Q: What surface does the binder cover on this target, an AbrB/MazE/SpoVT family DNA-binding domain-containing protein from a Candidatus Bathyarchaeota archaeon?

Target sequence: MPMLRDEKFLARLQRGNRIQVPVLIMWKHKLNAGEVLRVRVWSSEAHTGESFYVRLSKDGRFRVPKIVVEELELEPGTVLGCTLYSETAEGE

Starting binder, a 65-residue minibinder: QLKIYDFKEKDLKIIEQIDSYFNKKEYKKAEKYIEKVLKEGVENPDLRADLIEMKSYVKEIIKEQ

Here is the predicted structure of the unmutated complex.
Amino acid sequence: MPMLRDEKFLARLQRGNRIQVPVLIMWKHKLNAGEVLRVRVWSSEAHTGESFYVRLSKDGRFRVPKIVVEELELEPGTVLGCTLYSETAEGE
Amino acid sequence: QLKIYDFKEKDLKIIEQIDSYFNKKEYKKAEKYIEKVLKEGVENPDLRADLIEMKSYVKEIIKEQ
């Protein structure tokens, strides 16, 4: 269970199963391209969520894994809840 | 399980518009938009706090240009 502060936001699933991390969050947490993050996405329709690791692209997007897209029955345009978890060197 | 019901569709639209202005480097438009949104009211307190801080940041970007 993560003990670190989490950042929650809404995101719209884009084509290619990508999600844009808001600039506000990128700025607040000094996130950069190439960083690996742990993310949780949550679907109200499916009443469930999944966690996974992603690598941020140059434009601040990440791809939702195919298995998660299938589990949550996601389509482009779907609005999801997202949580980013802060990672620290000591446990992550 | 973390809940996200504090965020609404209108909050997402605000975030998406700010992302658009920043990606296009239209910082004066971003500042004006943030001011407008804060004046109209933001129900989500976390978003409102972030927008206040971001407004200050955008002002510094503009001054550096």
């Amino acid at each position: 269970m993560p003990m670190l502060r989490d950042e929650k936001f809404l995101a719209r699933l884009q084509r290619g199963n990508r999600i844009q991390v808001p600039v506000l969050i990128m700025w607040k947490h000094k996130l950069n391209a190439g960083e690996v993050l742990r993310v949780r996405v949550w679907s109200s329709e499916a009443h469930t969520g999944e966690s996974f690791y992603v690598r941020l692209s140059k434009d601040g997007r990440f791809r939702v894994p195919k298995i998660v897209v299938e589990e949550l029955e996601l389509e482009p345009g779907t609005v999801l809840g997202c949580t980013l978890y802060s990672e620290t060197a000591e446990g992550e | 399980q973390l809940k996200i019901y504090d965020f609404k569709e209108k909050d997402l639209k605000i975030i998406e518009q700010i992302d658009s202005y920043f990606n296009k480097k239209e910082y004066k438009k971003a500042e004006k938009y943030i001011e407008k949104v804060l004046k109209e009211g933001v129900e989500n307190p976390d978003l409102r706090a972030d927008l206040i801080e971001m407004k200050s940041y955008v002002k510094e970007i503009i001054k550096e240009q």

A: It covers a target strand carrying L10 and R12, the loop residue P22, and a short helix presenting V23, L24 and W27. The binder uses its opening loop and its first and third helices. All structures and binding outcomes here come from computation, and none is a measurement.

Q: Every replacement is in the binder. What does D19→S + F22→V do in helix 1? D19 touches target P22 and V23 and hydrogen-bonds to V23's backbone; F22 rests against V23.

A: This mutant is predicted to bind better and becomes the baseline. The binder shifts: S19 meets target Q20, V22 touches V23 and W27, and binder E53 takes over from D50 in a salt bridge with target K28. Smaller side chains may let the helix settle against the target, though neither replacement can be credited alone.

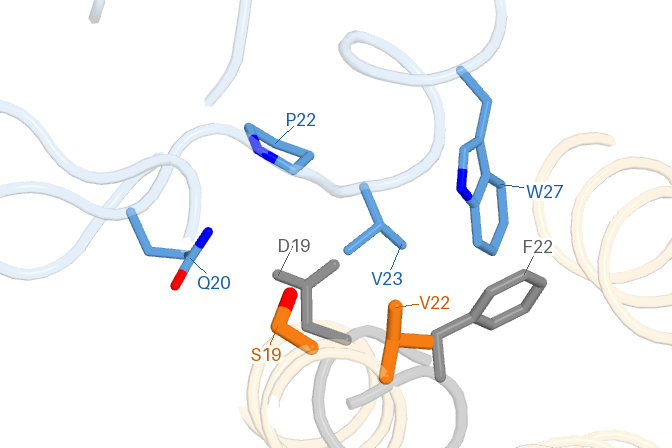
D19→S + F22→V near target Q20, P22, V23 and W27, with old side chains gray, new ones orange and target residues blue. Throughout, dashed lines are the polar contacts of just the one model drawn; a bond that most other predictions lack is treated as absent in the text.

Q: Binder N23 hydrogen-bonds to target Q20 and touches D59. What about N23→I?

A: It is predicted to be strongly damaging, with no reliable placement of the binder. Isoleucine's side chain cannot hydrogen-bond, which probably suits these polar neighbours poorly.

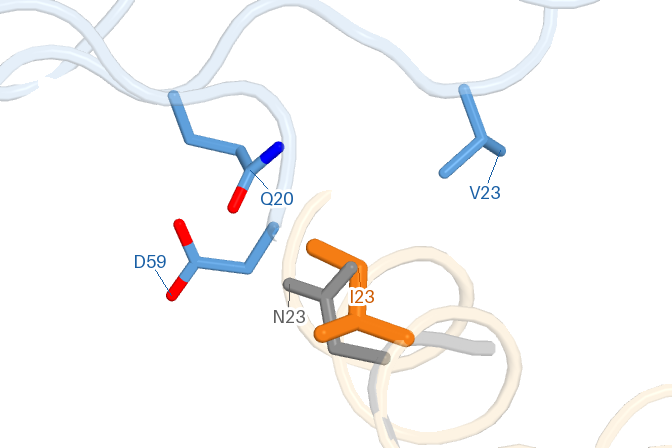
N23→I, laid onto the baseline pose, beside target Q20, V23 and D59.

Q: And L12→F + Y57→W? Binder L12 contacts target R12 and V79, while Y57, in helix 3, lies against target L24, W27 and K28.

A: The pair is far inferior by the score, and its binding mode is uncertain. Either larger side chain might crowd the interface.

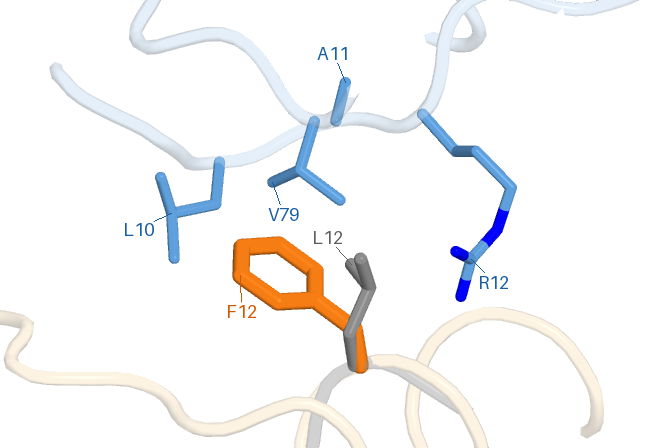
L12→F, overlaid on the baseline pose, with target L10, R12 and V79.

Q: How does N23→R + M54→F fare? N23 meets target Q20 and D59; M54, in helix 3, touches target L24 and W27.

A: It is predicted to bind much worse, without a dependable pose. Arginine could in principle pair with D59, but its length, or a rigid ring replacing flexible methionine, may spoil the fit.

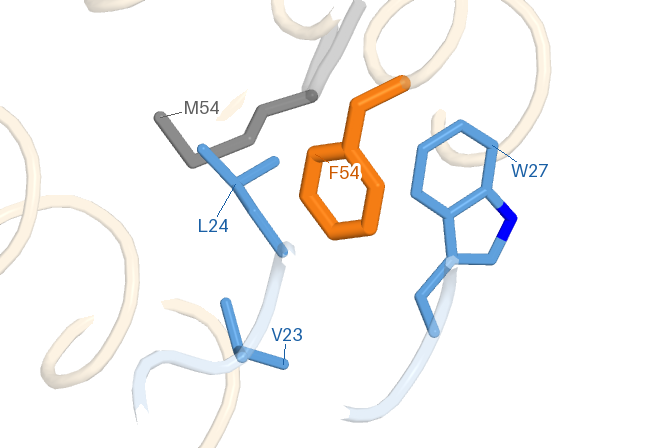
M54→F with target V23, L24 and W27.

Q: What happens with Y57→R, replacing the ring that spans target L24, W27 and K28?

A: On this baseline, it is predicted to be highly deleterious. R57 touches only W27, and binder E53 loses its salt bridge to K28. Gains at target D59 and V23 apparently do not compensate for the narrower contact.

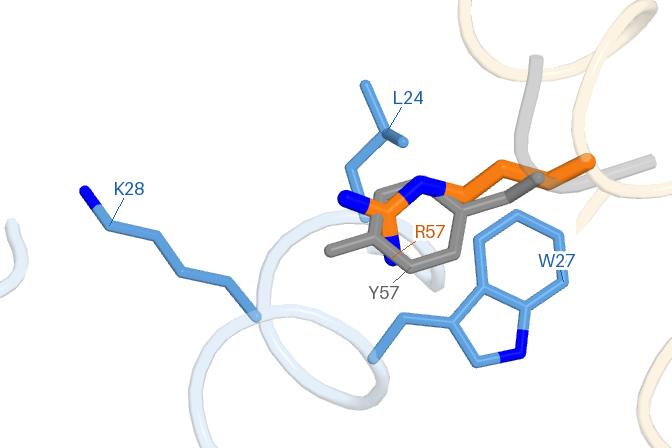
Y57→R with target L24, W27 and K28.

Q: Consider I18→L + E53→N. I18, in helix 1, grazes target V23; E53, in helix 3, touches L24 and pairs with K28.

A: This mutant is far inferior by the score and has no trustworthy placement. Asparagine is shorter and uncharged, so it cannot keep the salt bridge, though leucine may contribute too.

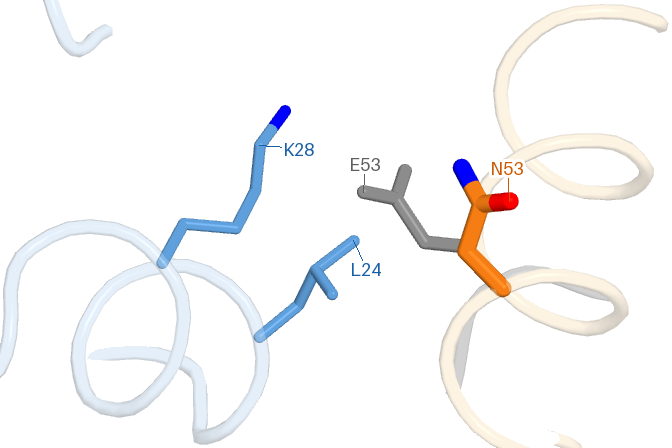
E53→N, laid onto the baseline pose, near target L24 and K28.

Q: What about E53→F alone, at that same contact with target L24 and K28?

A: The prediction is much worse binding, with the pose unresolved. A ring might suit L24, but it adds bulk and removes the charge that complements K28.

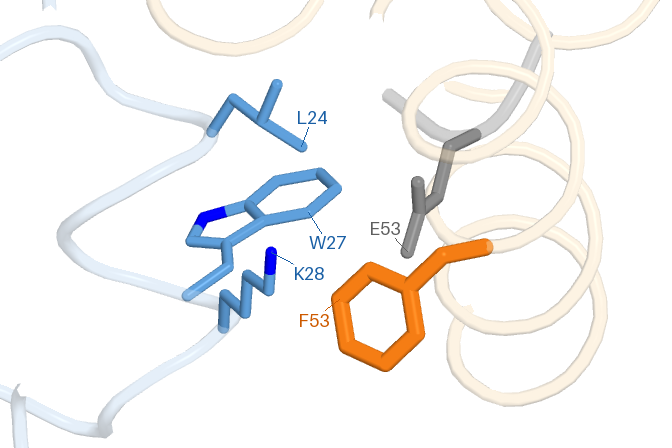
E53→F beside target L24, W27 and K28.

Q: Binder E9, in helix 1, forms a salt bridge with target R12, as E53 does with K28. What does E9→R + E53→K do?

A: It is predicted to be severely damaging, and no clear complex emerges. Both replacements put positive charge opposite positive charge, so repulsion is a plausible cause.

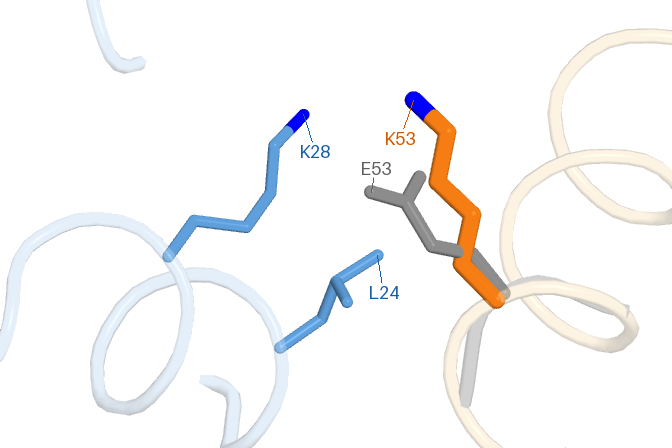
E53→K, overlaid on the baseline pose, with target L24 and K28.

Q: And L2→D + I4→M + N23→L? In the opening loop, L2 brushes target K8 and F9 and I4 touches L10; N23 meets Q20 and D59.

A: The mutant is predicted to bind far worse, and its position is uncertain. Leucine, like isoleucine, removes hydrogen bonding at position 23, but the loop replacements could also matter.

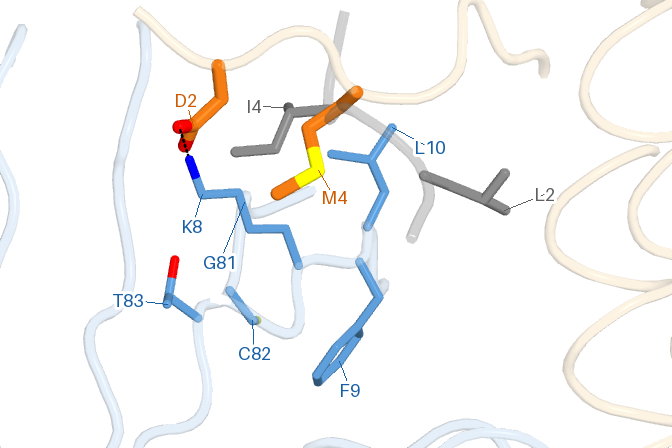
L2→D + I4→M near target K8, F9 and L10.

Q: D50, in helix 3, rests against target L24. How does D50→Y do?

A: It is far inferior by the score, with no credible pose. There may be too little room for a ring beside L24.

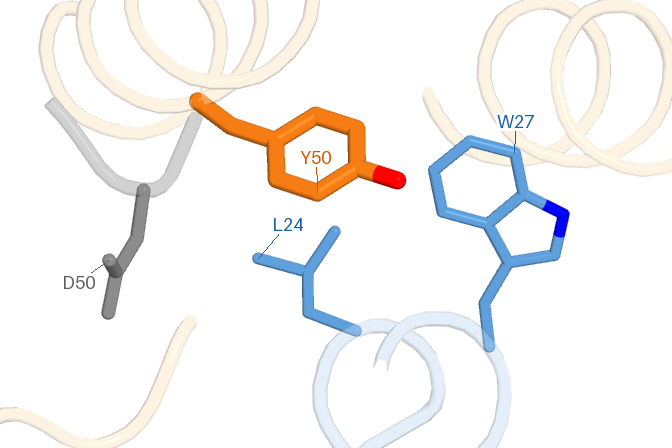
D50→Y with target L24 and W27.

Q: What about I4→Y, where the binder's loop touches target L10?

A: This is predicted to be advantageous and becomes the baseline. Y4 reaches target K8 and F9 as well as L10, so its broad ring probably covers more of the strand.

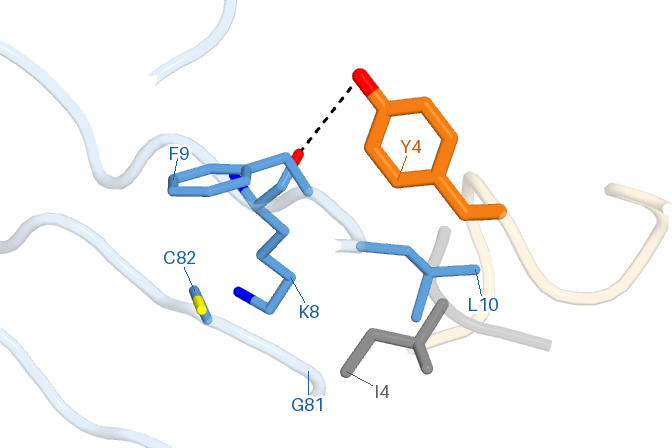
I4→Y beside target K8, F9 and L10.

Q: In helix 3, M54 contacts target L24 and W27, and V58 contacts W27. What does M54→F + V58→Q do?

A: It is predicted to be strongly deleterious, leaving the pose in doubt. Both mutants containing F54 fare badly, hinting at a poor fit, but neither isolates it. Polar glutamine may also suit W27 less than valine does.

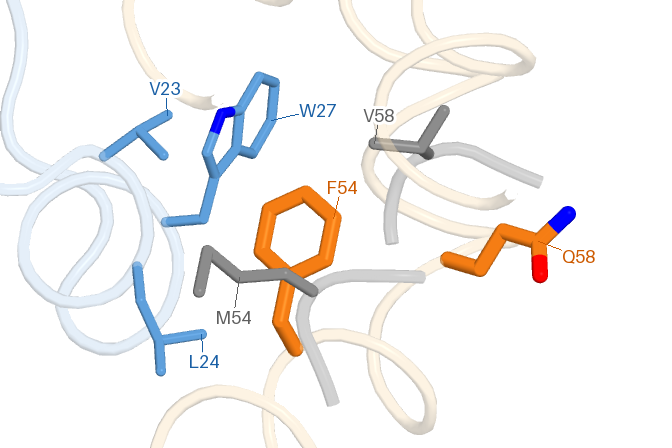
M54→F + V58→Q with target V23, L24 and W27.

Q: And E16→Q + S19→N + E53→W? Binder E16 and E53 form salt bridges with target R12 and K28 respectively, and S19 touches Q20.

A: Binding is predicted to be much worse, with no reliable arrangement. Losing two charge pairs while enlarging two side chains offers several possible causes.

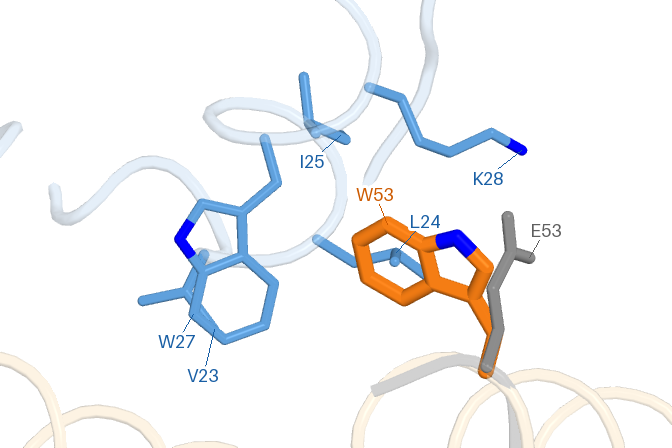
E53→W, laid onto the baseline pose, near target L24, W27 and K28.

Q: What does Y57→R do with Y4 present? Y57 still lies against target L24, W27 and K28.

A: Here it is superior by the score and is carried forward. R57 again touches only W27, but the binder shifts: its L2 settles against target K8, F9 and L10, while Y4 leaves K8 and F9 and N23 loses its hydrogen bond to Q20. Arginine can lie favorably against a tryptophan ring, but that cannot explain the reversal. Only position 4 distinguishes the two baselines, suggesting that the loop and helix 3 influence each other through the pose.

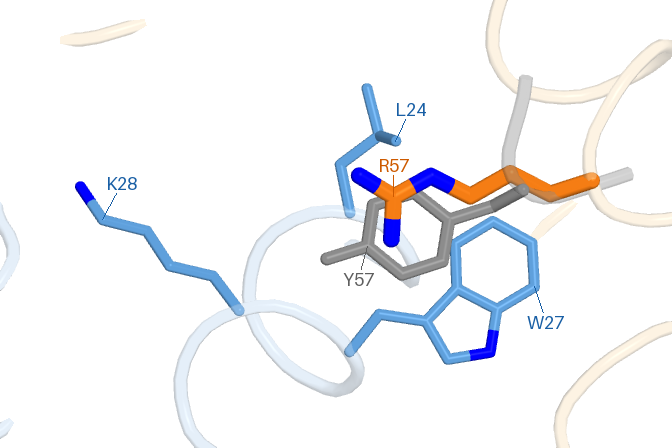
Y57→R beside target L24, W27 and K28.

Q: Binder Y4 now rests on target P22. How does Y4→L fare?

A: It is predicted to be very damaging. L4 only skims target F9 and L10, binder L2 loses both, and binder K3 loses a backbone hydrogen bond to K8. Helix 3 gains contacts with W27, but the tyrosine seems important for holding the loop on the strand.

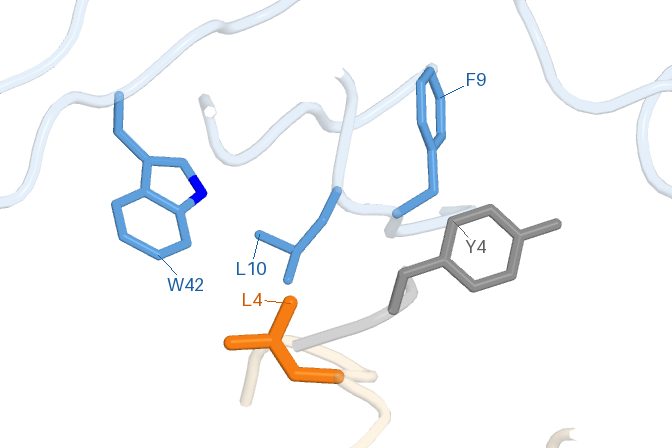
Y4→L, with the old binder laid onto the new pose, near target F9, L10 and W42.

Q: What about E9→M + N23→Y + E35→D? E9 pairs with target R12, N23 hydrogen-bonds to the backbone of D59, and E35, in helix 2, has no lasting target contact.

A: The combination is predicted to be beneficial and becomes the baseline. M9 gives up the salt bridge but lies against target R12 and V79. Y23 touches Q20, M26, D59 and G60 and hydrogen-bonds to V21's backbone, while binder S20 gains a hydrogen bond to Q20. D35 stays off the interface. Tyrosine offers both a broad surface and a polar tip, which may suit this mixed patch, though its share of the gain is unknown.

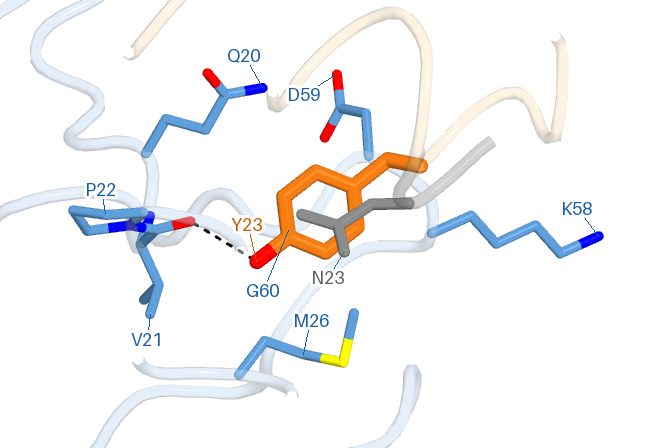
N23→Y among target Q20, V21, M26, D59 and G60.

Q: And Q1→W + M9→I + S19→M? Binder Q1 brushes target K8, M9 touches R12 and V79, and S19 now hydrogen-bonds to V23's backbone.

A: This mutant is far inferior by the score, with no convincing pose. Methionine cannot reproduce serine's hydrogen bond and needs more room, although the other replacements may share responsibility.

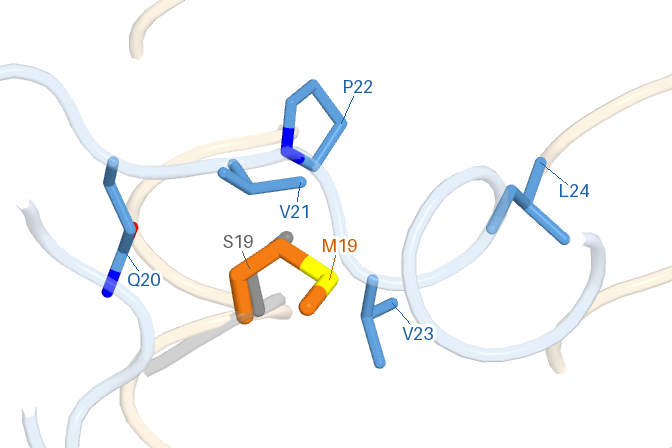
S19→M, overlaid on the baseline pose, near target Q20, P22 and V23.

Q: Binder E53 now touches just target L24. What does E53→Y do?

A: It is predicted to bind much worse. Y53 reaches L24, W27 and K28, but the binder shifts and its L2 loses target K8, F9 and L10. This baseline has no E53 salt bridge to lose, so the local gain probably comes at the loop's expense.

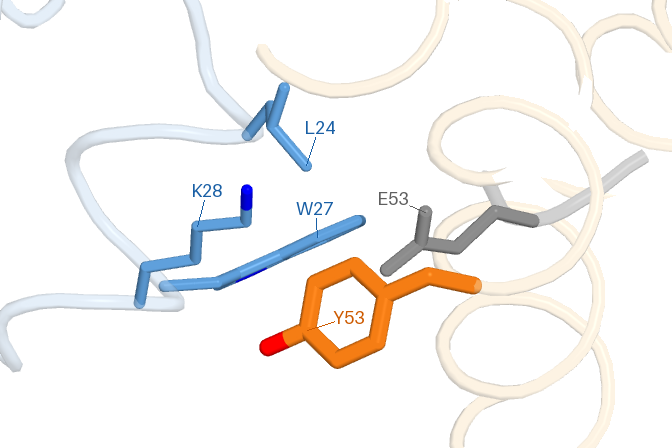
E53→Y with target L24, W27 and K28.

Q: How about Y4→I + V22→Y + R57→Y? Y4 touches target P22, V22 meets V23 and W27, and R57 lies against W27.

A: It is predicted to be highly deleterious, and the binder cannot be placed with confidence. Undoing two earlier gains while putting a ring back at position 22 plausibly disrupts the fit.

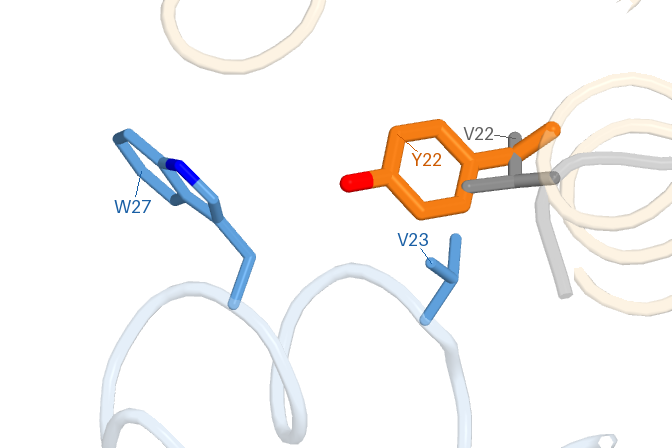
V22→Y beside target V23 and W27.

Q: Which design is best overall?

A: The one carrying I4→Y + E9→M + D19→S + F22→V + N23→Y + E35→D + Y57→R. It is predicted to bind far better than the start, with a confidently modelled interface.

Final binder: QLKYYDFKMKDLKIIEQISSYVYKKEYKKAEKYIDKVLKEGVENPDLRADLIEMKSRVKEIIKEQ

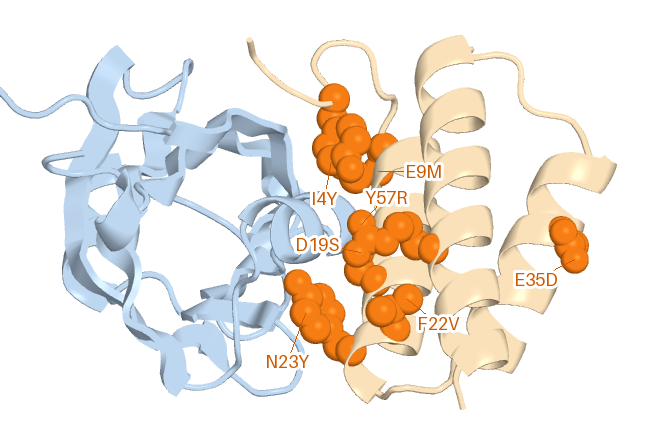
The final complex, with the target pale blue, the binder pale orange and side chains that differ from the start as orange spheres.

Q: What does this target want from a binder?

A: The predictions favor a loop held against target K8, F9 and L10 by binder L2 and the backbone of K3, with tyrosine at position 4 resting on P22. In helix 1, they favor nonpolar M9 and L12 by target V79, acidic E16 opposite R12, small S19 and V22 against V23, and a hydrogen-bonding ring at 23, although support for these comes from combined replacements or retained contacts. In helix 3, binder D50, E53 and M54 cover target L24, and R57 meets W27, an advantage seen only with Y4 present.

The predictions argue against rings at binder positions 50 and 53, and possibly 54, purely hydrocarbon side chains at 23, leucine at 4, and probably positive charges facing target R12 and K28. Above all, they favor keeping the strand and the helix engaged together, since extra contact on one can cost the hold on the other.